The nanobody covers a stretch of β-strand on its target, a DUF5405 domain-containing protein from Anaerotignum sp. MB30-C6, along with nearby loops and one side of a helix. This surface presents tyrosines, aliphatic side chains, backbone groups and a few charges.

Target sequence: MIKLIRDYCIDGQAYDYALKLDTKKDDKDGKRVYSVIGYYGTVDGCIQGLYKVLCRKLVAEEVLTLKEAEKRFQDIANELKVVMPDCFK

Starting nanobody: QVQLVESGGGLVQAGGSLRLSCAASGSISRDSAGGWYRQAPGKQRELVATIDVYGDLNYADSVKGRFTISRDNAKNTVYLQMNSLKPEDTAVYYCRHFDYSGDGSRDYWGQGTQVTVSS

The predicted pose of the binder on its target:
Amino acid sequence: MIKLIRDYCIDGQAYDYALKLDTKKDDKDGKRVYSVIGYYGTVDGCIQGLYKVLCRKLVAEEVLTLKEAEKRFQDIANELKVVMPDCFK
Amino acid sequence: QVQLVESGGGLVQAGGSLRLSCAASGSISRDSAGGWYRQAPGKQRELVATIDVYGDLNYADSVKGRFTISRDNAKNTVYLQMNSLKPEDTAVYYCRHFDYSGDGSRDYWGQGTQVTVSS
């Protein structure tokens, strides 16, 4: 399991990788419960998926000008060490 | 408890199309993650197409532009539209759903449907 930012993680599976969120809850057996966000063929796919998730959440939860949004998206990209997608062309 | 039933498989000529369906028999979240996987004879099961909890789609490179995953939440059904089929697409196709319940989480697999593409 690769721990990422903001309680996200990548869990290796038999055929792929799962992008998961730690729910901070335990099940009836005392095991930590993770919510699956999505499945990807590669670790890079998971990280790119998380970038989209974080950008989407930001826009859903805050009122931003386009310039503010661009800066915040770049901050998320830097935090994940990814290249910002060309979503501002 | 959720049961997944695949349908729509069969024999088709190369260049043809098929539409797979995966119906869930129980209550699932509209925002569940899931997708389609396939296993050809003598090979490992591989990811084909997935849909995340936000509805974003991901495809294996070998199927991009030919296959389309979609979801109908009213019918609890996930579809795989397969166009321009090739003999190398021959496999057993499995659907997968993740369901989060109040006492834990469940990762469900269907029993598979055979797709055979003849040359």

All structures and binding changes here are computed from modelled interfaces, not measured. Numbering is sequential along each chain, not an antibody scheme. Each variant is made from and compared with the running best, initially the starting nanobody. Substitutions are always in the binder.

## Variant 1

Glutamine goes in place of Asn58, which in CDR2 rests against target Tyr40, and arginine in place of Gly104, which in CDR3 grazes target Asp27 and Val33. Predicted stability is essentially unchanged, so neither is kept. Gln58 preserves the Tyr40 contact, while Arg104 finds no lasting partner.

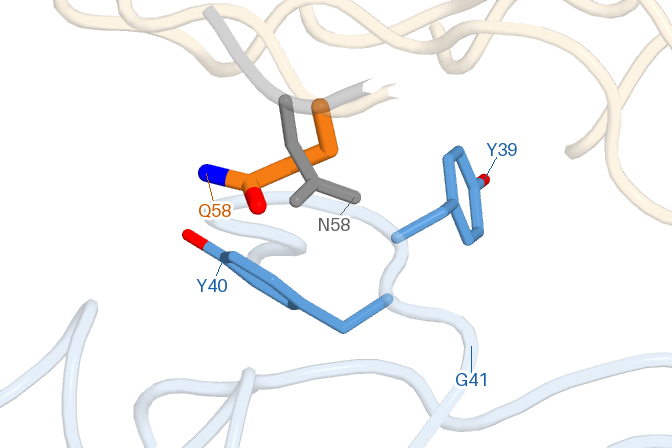
Glutamine (orange) in place of Asn58 (gray), with target Tyr39, Tyr40 and Gly41 (blue). Here and below, any dashes link polar atoms that lie close in one sampled model; the discussion ignores those that don't recur across predictions.

## Variant 2

This variant has phenylalanine in place of Ala33, methionine in place of Gly34 and valine in place of Asp52. In CDR1, Ala33 lies against target Tyr39 and Gly34 skims it; Asp52 in CDR2 brushes target Ile37, Gly38 and Tyr40. The set is predicted to destabilize the complex severely. No reliable binding arrangement emerges; crowding near Tyr39 is one possible cause.

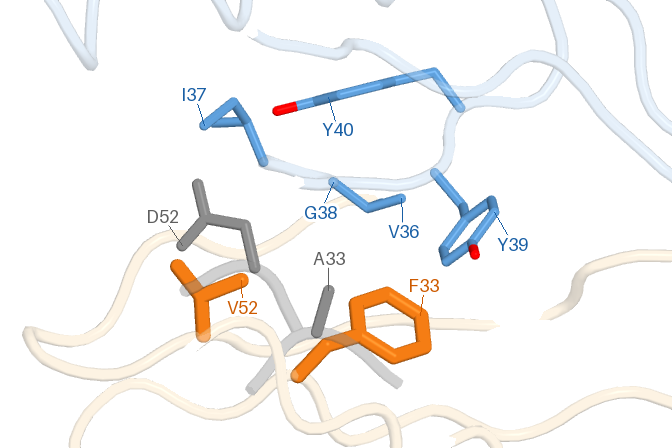
Phenylalanine in place of Ala33 and valine in place of Asp52, beside target Val36 through Tyr40.

## Variant 3

Leucine comes in place of Ala33, the neighbour of target Tyr39, and tyrosine in place of CDR3 Phe98, which contacts target Ser35, Val36 and Tyr39. The pair leaves predicted stability about level and is dropped. Leu33 additionally reaches Val36, but Tyr98 loses Ser35, and binder Arg96 and Tyr100 release target Gln13 and Val33, respectively. Gains and losses may cancel.

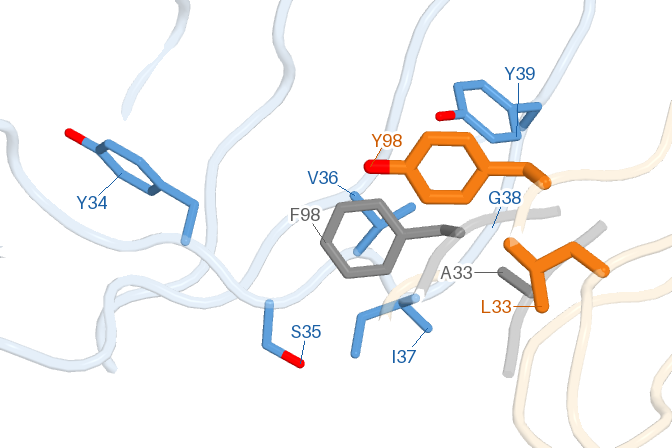
Tyrosine in place of Phe98 and leucine in place of Ala33, along target Tyr34 through Tyr39.

## Variant 4

CDR3 takes glycine in place of Asp103, which grazes target Asp27 and Lys28, and valine in place of Ser105, which skims target Tyr34. A large destabilization is predicted, and the binder's placement becomes uncertain. Such faint contacts do not explain this; the loop's shape may have changed.

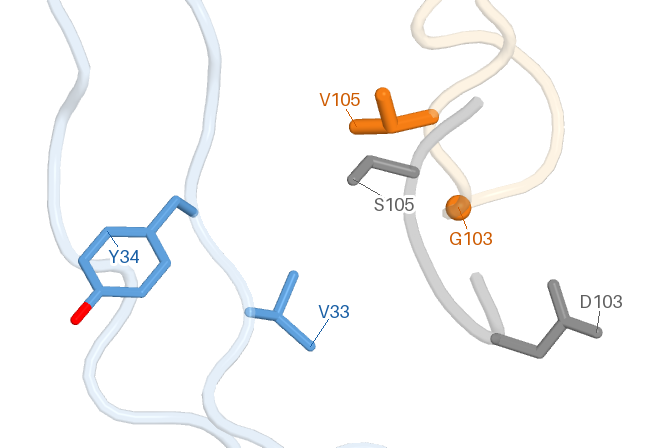
Valine in place of Ser105 and glycine in place of Asp103, near target Val33 and Tyr34.

## Variant 5

Here alanine stands in place of Val53, isoleucine in place of Arg96 and phenylalanine in place of Tyr100. Binder Val53, in CDR2, lies against target Ile37, their backbones hydrogen-bonded. Arg96, in CDR3, forms a salt bridge with target Asp16, hydrogen-bonds to Gln13 and leans on Tyr39, while Tyr100 contacts target Val33. Together they are predicted to destabilize the complex greatly, leaving no dependable model. Losing the salt bridge is a plausible, though not isolated, cause.

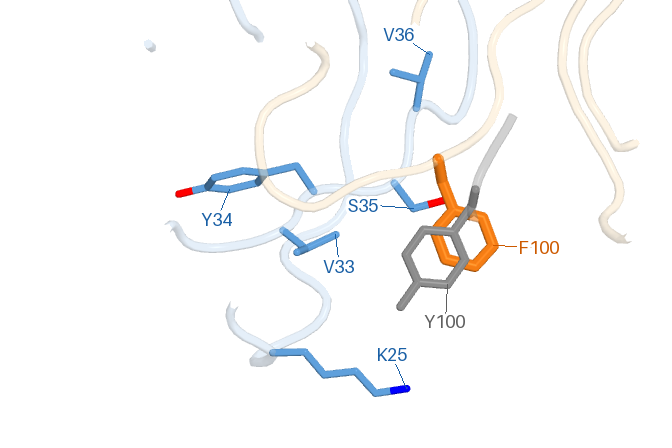
Phenylalanine in place of Tyr100, overlaid on the running best's pose near target Lys25 and Val33 through Val36.

## Variant 6

The only substitution is valine in place of Ala33, which touches target Tyr39. It is predicted to destabilize the complex. Val33 still meets only Tyr39, while binder Thr50 loses its packing there, and Arg96 and Phe98 lose target Gln13 and Ser35, respectively. Valine may nudge its neighbours without reaching far enough to compensate.

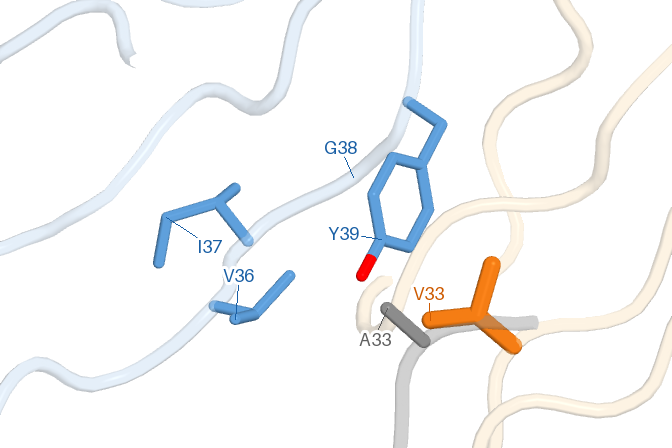
Valine in place of Ala33, facing target Val36 through Tyr39.

## Variant 7

Glutamate in place of Thr50 accompanies phenylalanine in place of Tyr100. Thr50, in CDR2, presses on target Tyr39 and hydrogen-bonds to its backbone; Tyr100 touches target Val33. Predicted stability falls steeply, and no trustworthy arrangement is found. A long, charged side chain probably fits poorly into threonine's space.

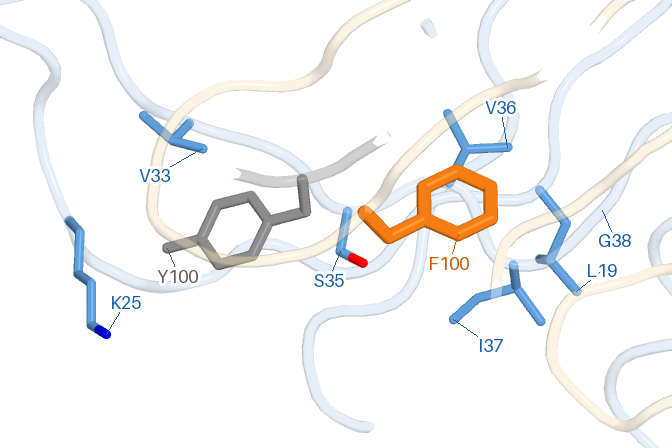
Phenylalanine in place of Tyr100, overlaid on the running best's pose near target Lys25, Val33, Ser35 and Val36.

## Variant 8

CDR2 receives valine in place of Thr50, which bonds to the target Tyr39 backbone, and asparagine in place of Asp56, the salt-bridge partner of target Arg56. These are predicted to destabilize the complex sharply, with the binding mode unresolved. Both roughly preserve shape, suggesting that the missing hydroxyl, the missing charge or both matter.

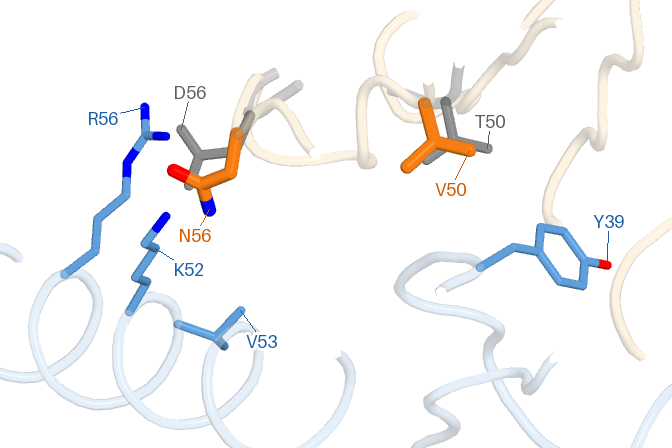
Asparagine in place of Asp56 and valine in place of Thr50, with target Tyr39, Lys52, Val53 and Arg56.

## Variant 9

Leucine is introduced in place of Asn58, which rests on target Tyr40. The complex is predicted to be about as stable as before, and the running best stands. Leu58 holds the same contact, so the amide seems dispensable. Binder Ser105 gains a backbone bond with target Tyr34, while Leu47 and Thr50 lose packing on target Tyr39.

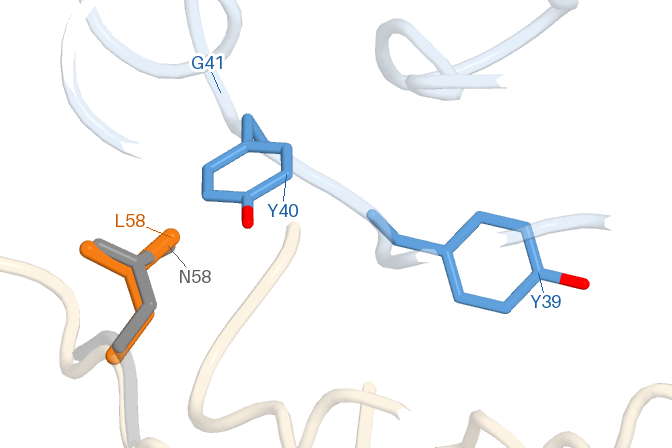
Leucine in place of Asn58, beside target Tyr39, Tyr40 and Gly41.

## Variant 10

Asparagine sits in place of Asp52, which only brushes target Ile37, Gly38 and Tyr40. The substitution is predicted to stabilize the complex, and this variant becomes the running best. Asn52 hydrogen-bonds to Tyr40. A neutral amide can both donate and accept hydrogen bonds, and probably costs less to bury than a carboxylate.

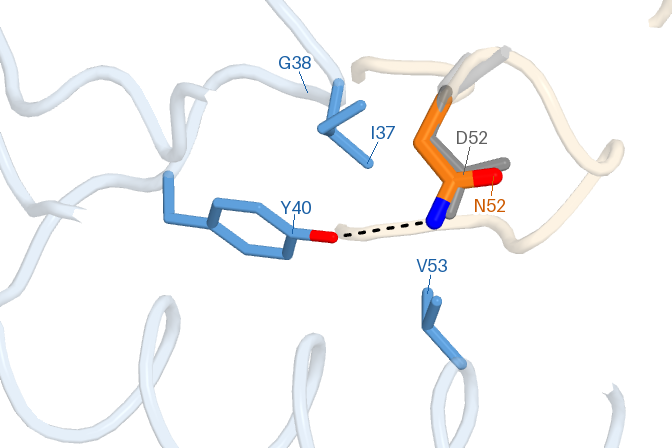
Asparagine in place of Asp52, among target Ile37, Gly38, Tyr40 and Val53.

## Variant 11

This variant carries aspartate in place of Gly34, which skims target Tyr39. It has little effect on predicted stability and is not retained. Asp34 makes no persistent contact, so its charge probably stays clear of the target.

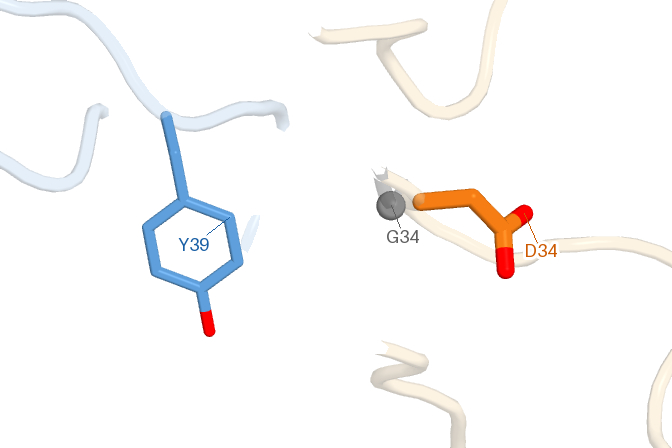
Aspartate in place of Gly34, near target Tyr39.

## Variant 12

Isoleucine goes in place of Thr50, which touches target Tyr39 and bonds to its backbone. This alone is predicted to destabilize the complex drastically, and no convincing arrangement remains. Like glutamate and valine, isoleucine lacks the hydroxyl, suggesting that this site needs a small hydrogen-bonding group.

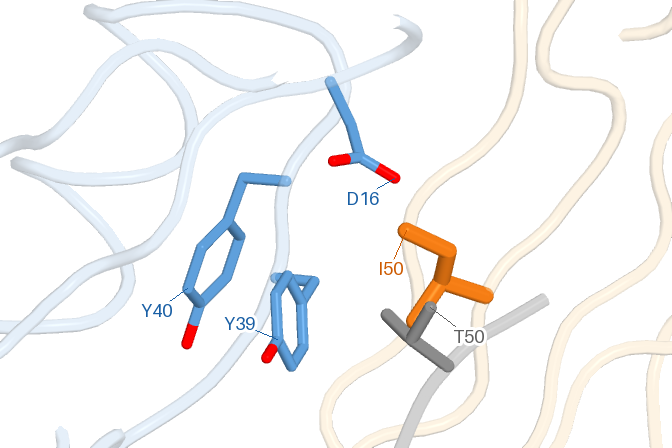
Isoleucine in place of Thr50, with target Asp16, Tyr39 and Tyr40.

## Variant 13

The substitutions are arginine in place of Asn52, glutamate in place of Asn58 and valine in place of Asp103. Asn52 hydrogen-bonds to target Tyr40, Asn58 rests on it, and Asp103 grazes target Asp27. The model predicts heavy destabilization and cannot place the binder reliably. New charges around Tyr40 could be responsible, as could the CDR3 change.

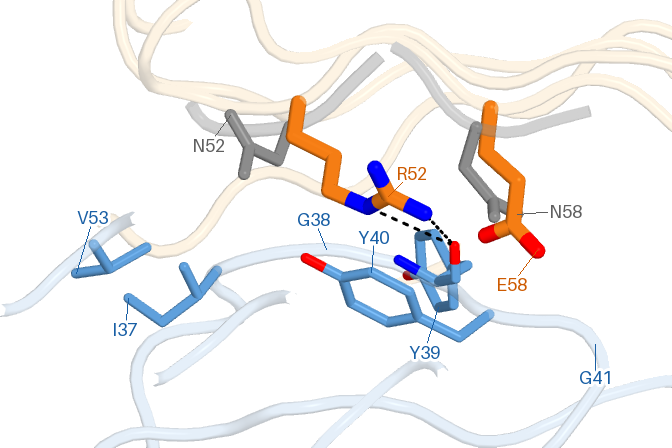
Arginine in place of Asn52 and glutamate in place of Asn58, around target Ile37 through Gly41.

## Variant 14

Tryptophan appears in place of Arg96, which engages target Gln13, Asp16 and Tyr39. The complex is predicted to be strongly destabilized, with no well-defined binding mode. Neither tryptophan nor the earlier isoleucine can pair with Asp16's charge, which points to the salt bridge as an anchor.

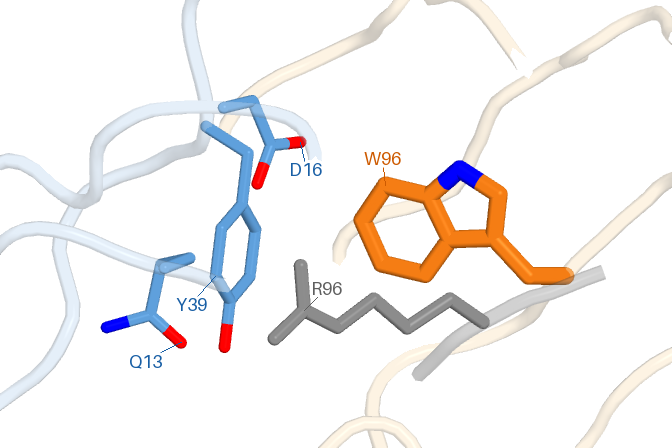
Tryptophan in place of Arg96, facing target Gln13, Asp16 and Tyr39.

## Variant 15

This variant combines proline in place of Gly34, serine in place of Thr50 and phenylalanine in place of Tyr100. Gly34 skims target Tyr39, Thr50 touches it and bonds to its backbone, and Tyr100 now lies on target Ser35. Predicted stability hardly moves, and none is adopted. Ser50 keeps the backbone bond, supporting a role for the hydroxyl; Pro34 and Phe100 lack stable partners. Phenylalanine is tolerated here, so it probably did not drive the losses in variants 5 and 7.

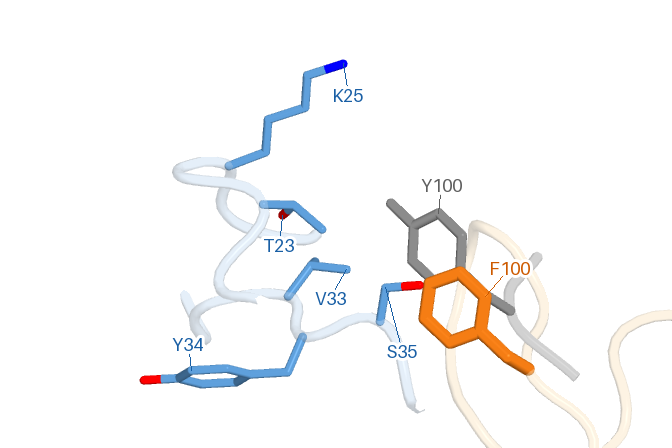
Phenylalanine in place of Tyr100, near target Thr23, Lys25 and Val33 through Ser35.

## Variant 16

Isoleucine in place of Ala33, which touches target Tyr39, is paired with glutamine in place of Tyr100, which touches target Ser35. They are predicted to stabilize the complex greatly, and both enter the running best. Ile33 spans target Val36, Ile37, Gly38 and Tyr39, while Gln100 lies on Val36 and hydrogen-bonds to its backbone. Fuller coverage of the strand likely explains the gain, though their shares cannot be separated.

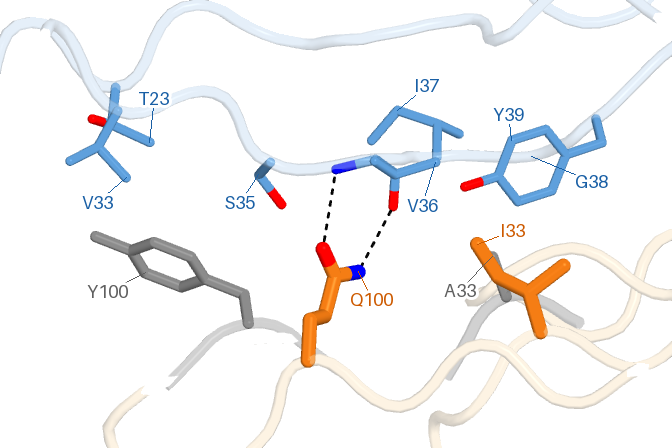
Isoleucine in place of Ala33 and glutamine in place of Tyr100, along target Ser35 through Tyr39.

## Variant 17

Leucine goes in place of Ile33, proline in place of Val53 and threonine in place of Tyr54. Ile33 covers target Val36 through Tyr39, binder Val53 pairs its backbone with target Ile37, and Tyr54, in CDR2, contacts target Ile37 and Val53. A major destabilization is predicted. Leu33 retains only Val36 and Tyr39, Pro53 disengages, Thr54 merely grazes target Arg56, and binder Asn52 loses its bond to Tyr40. Proline lacks a backbone NH, which may help undo the pairing.

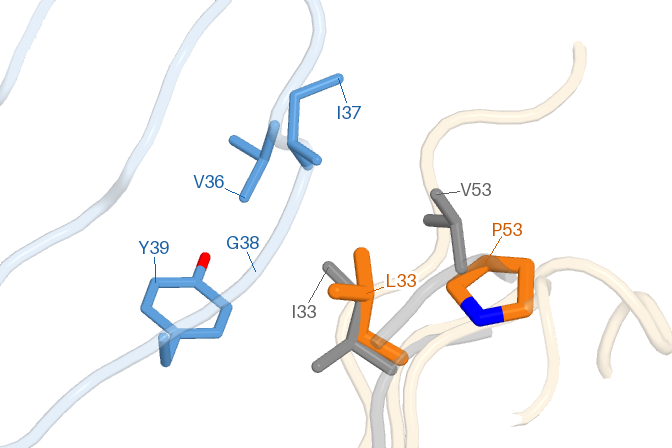
Leucine in place of Ile33 and proline in place of Val53, beside target Val36 through Tyr39.

## Variant 18

Valine stands in place of Gly34, glutamine in place of Asp56 and tyrosine in place of Asn58. Gly34 has no regular partner, Asp56 forms the salt bridge with target Arg56, and Asn58 rests on target Tyr40. The combination is predicted to stabilize the complex and becomes the running best. Gln56 lies against target Lys52 and Val53, bonding to the Lys52 backbone. Tyr58 covers target Tyr40 and Gly41, bonding to the Gly41 backbone. Binder Tyr54 also contacts Arg56, while Val34 stays unengaged. These contacts apparently outweigh the lost salt bridge.

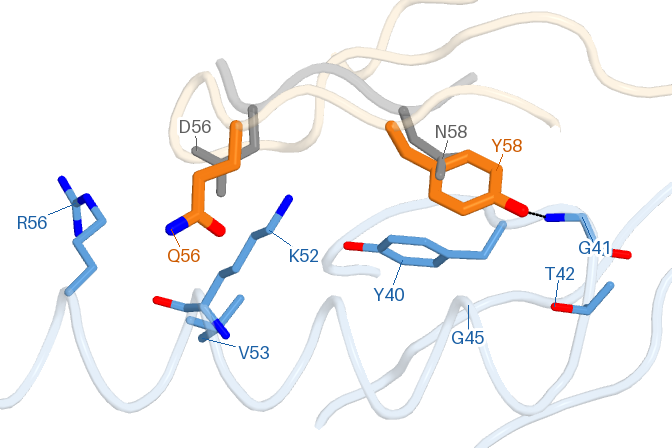
Tyrosine in place of Asn58 and glutamine in place of Asp56, with target Tyr40, Gly41, Lys52, Val53 and Arg56.

## The resulting design

Variant 18 is the best overall, carrying Ile33, Val34, Asn52, Gln56, Tyr58 and Gln100. Its confidently modelled complex is predicted to be far more stable than the starting one.

Final nanobody: QVQLVESGGGLVQAGGSLRLSCAASGSISRDSIVGWYRQAPGKQRELVATINVYGQLYYADSVKGRFTISRDNAKNTVYLQMNSLKPEDTAVYYCRHFDQSGDGSRDYWGQGTQVTVSS

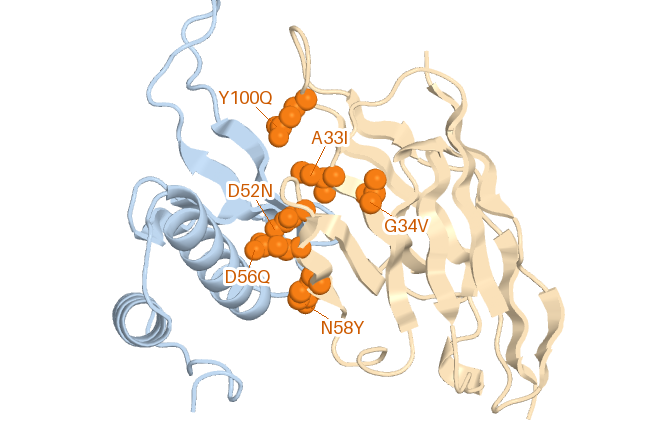
The whole final complex, with the target pale blue, the binder pale orange and side chains that differ from the start as orange spheres.

## What the target wants

The predictions favor close coverage of target Val36 through Gly41, combining nonpolar packing with backbone hydrogen bonds. Binder Ile33 and Phe98 flank target Tyr39, binder Val53 pairs with Ile37, and Gln100 bonds to Val36. Position 50 suits threonine or serine, and position 96 suits arginine, opposite target Asp16. Neutral Asn52 and aromatic Tyr58 engage target Tyr40, while binder Tyr54 and Gln56 meet the helix. Framework Tyr37, Arg45, Leu47 and Trp109, never varied, cover the target's loop at Tyr15 and Asp16.

The predictions disfavor removing the hydroxyl at 50, hydrophobic residues at 96 and valine at 33. Phenylalanine at 33, arginine at 52, proline at 53 and changes at 103 and 105 are suspect, but were tried only in combinations. Position 34 appears permissive, and the salt bridge to target Arg56 seems replaceable when other contacts compensate.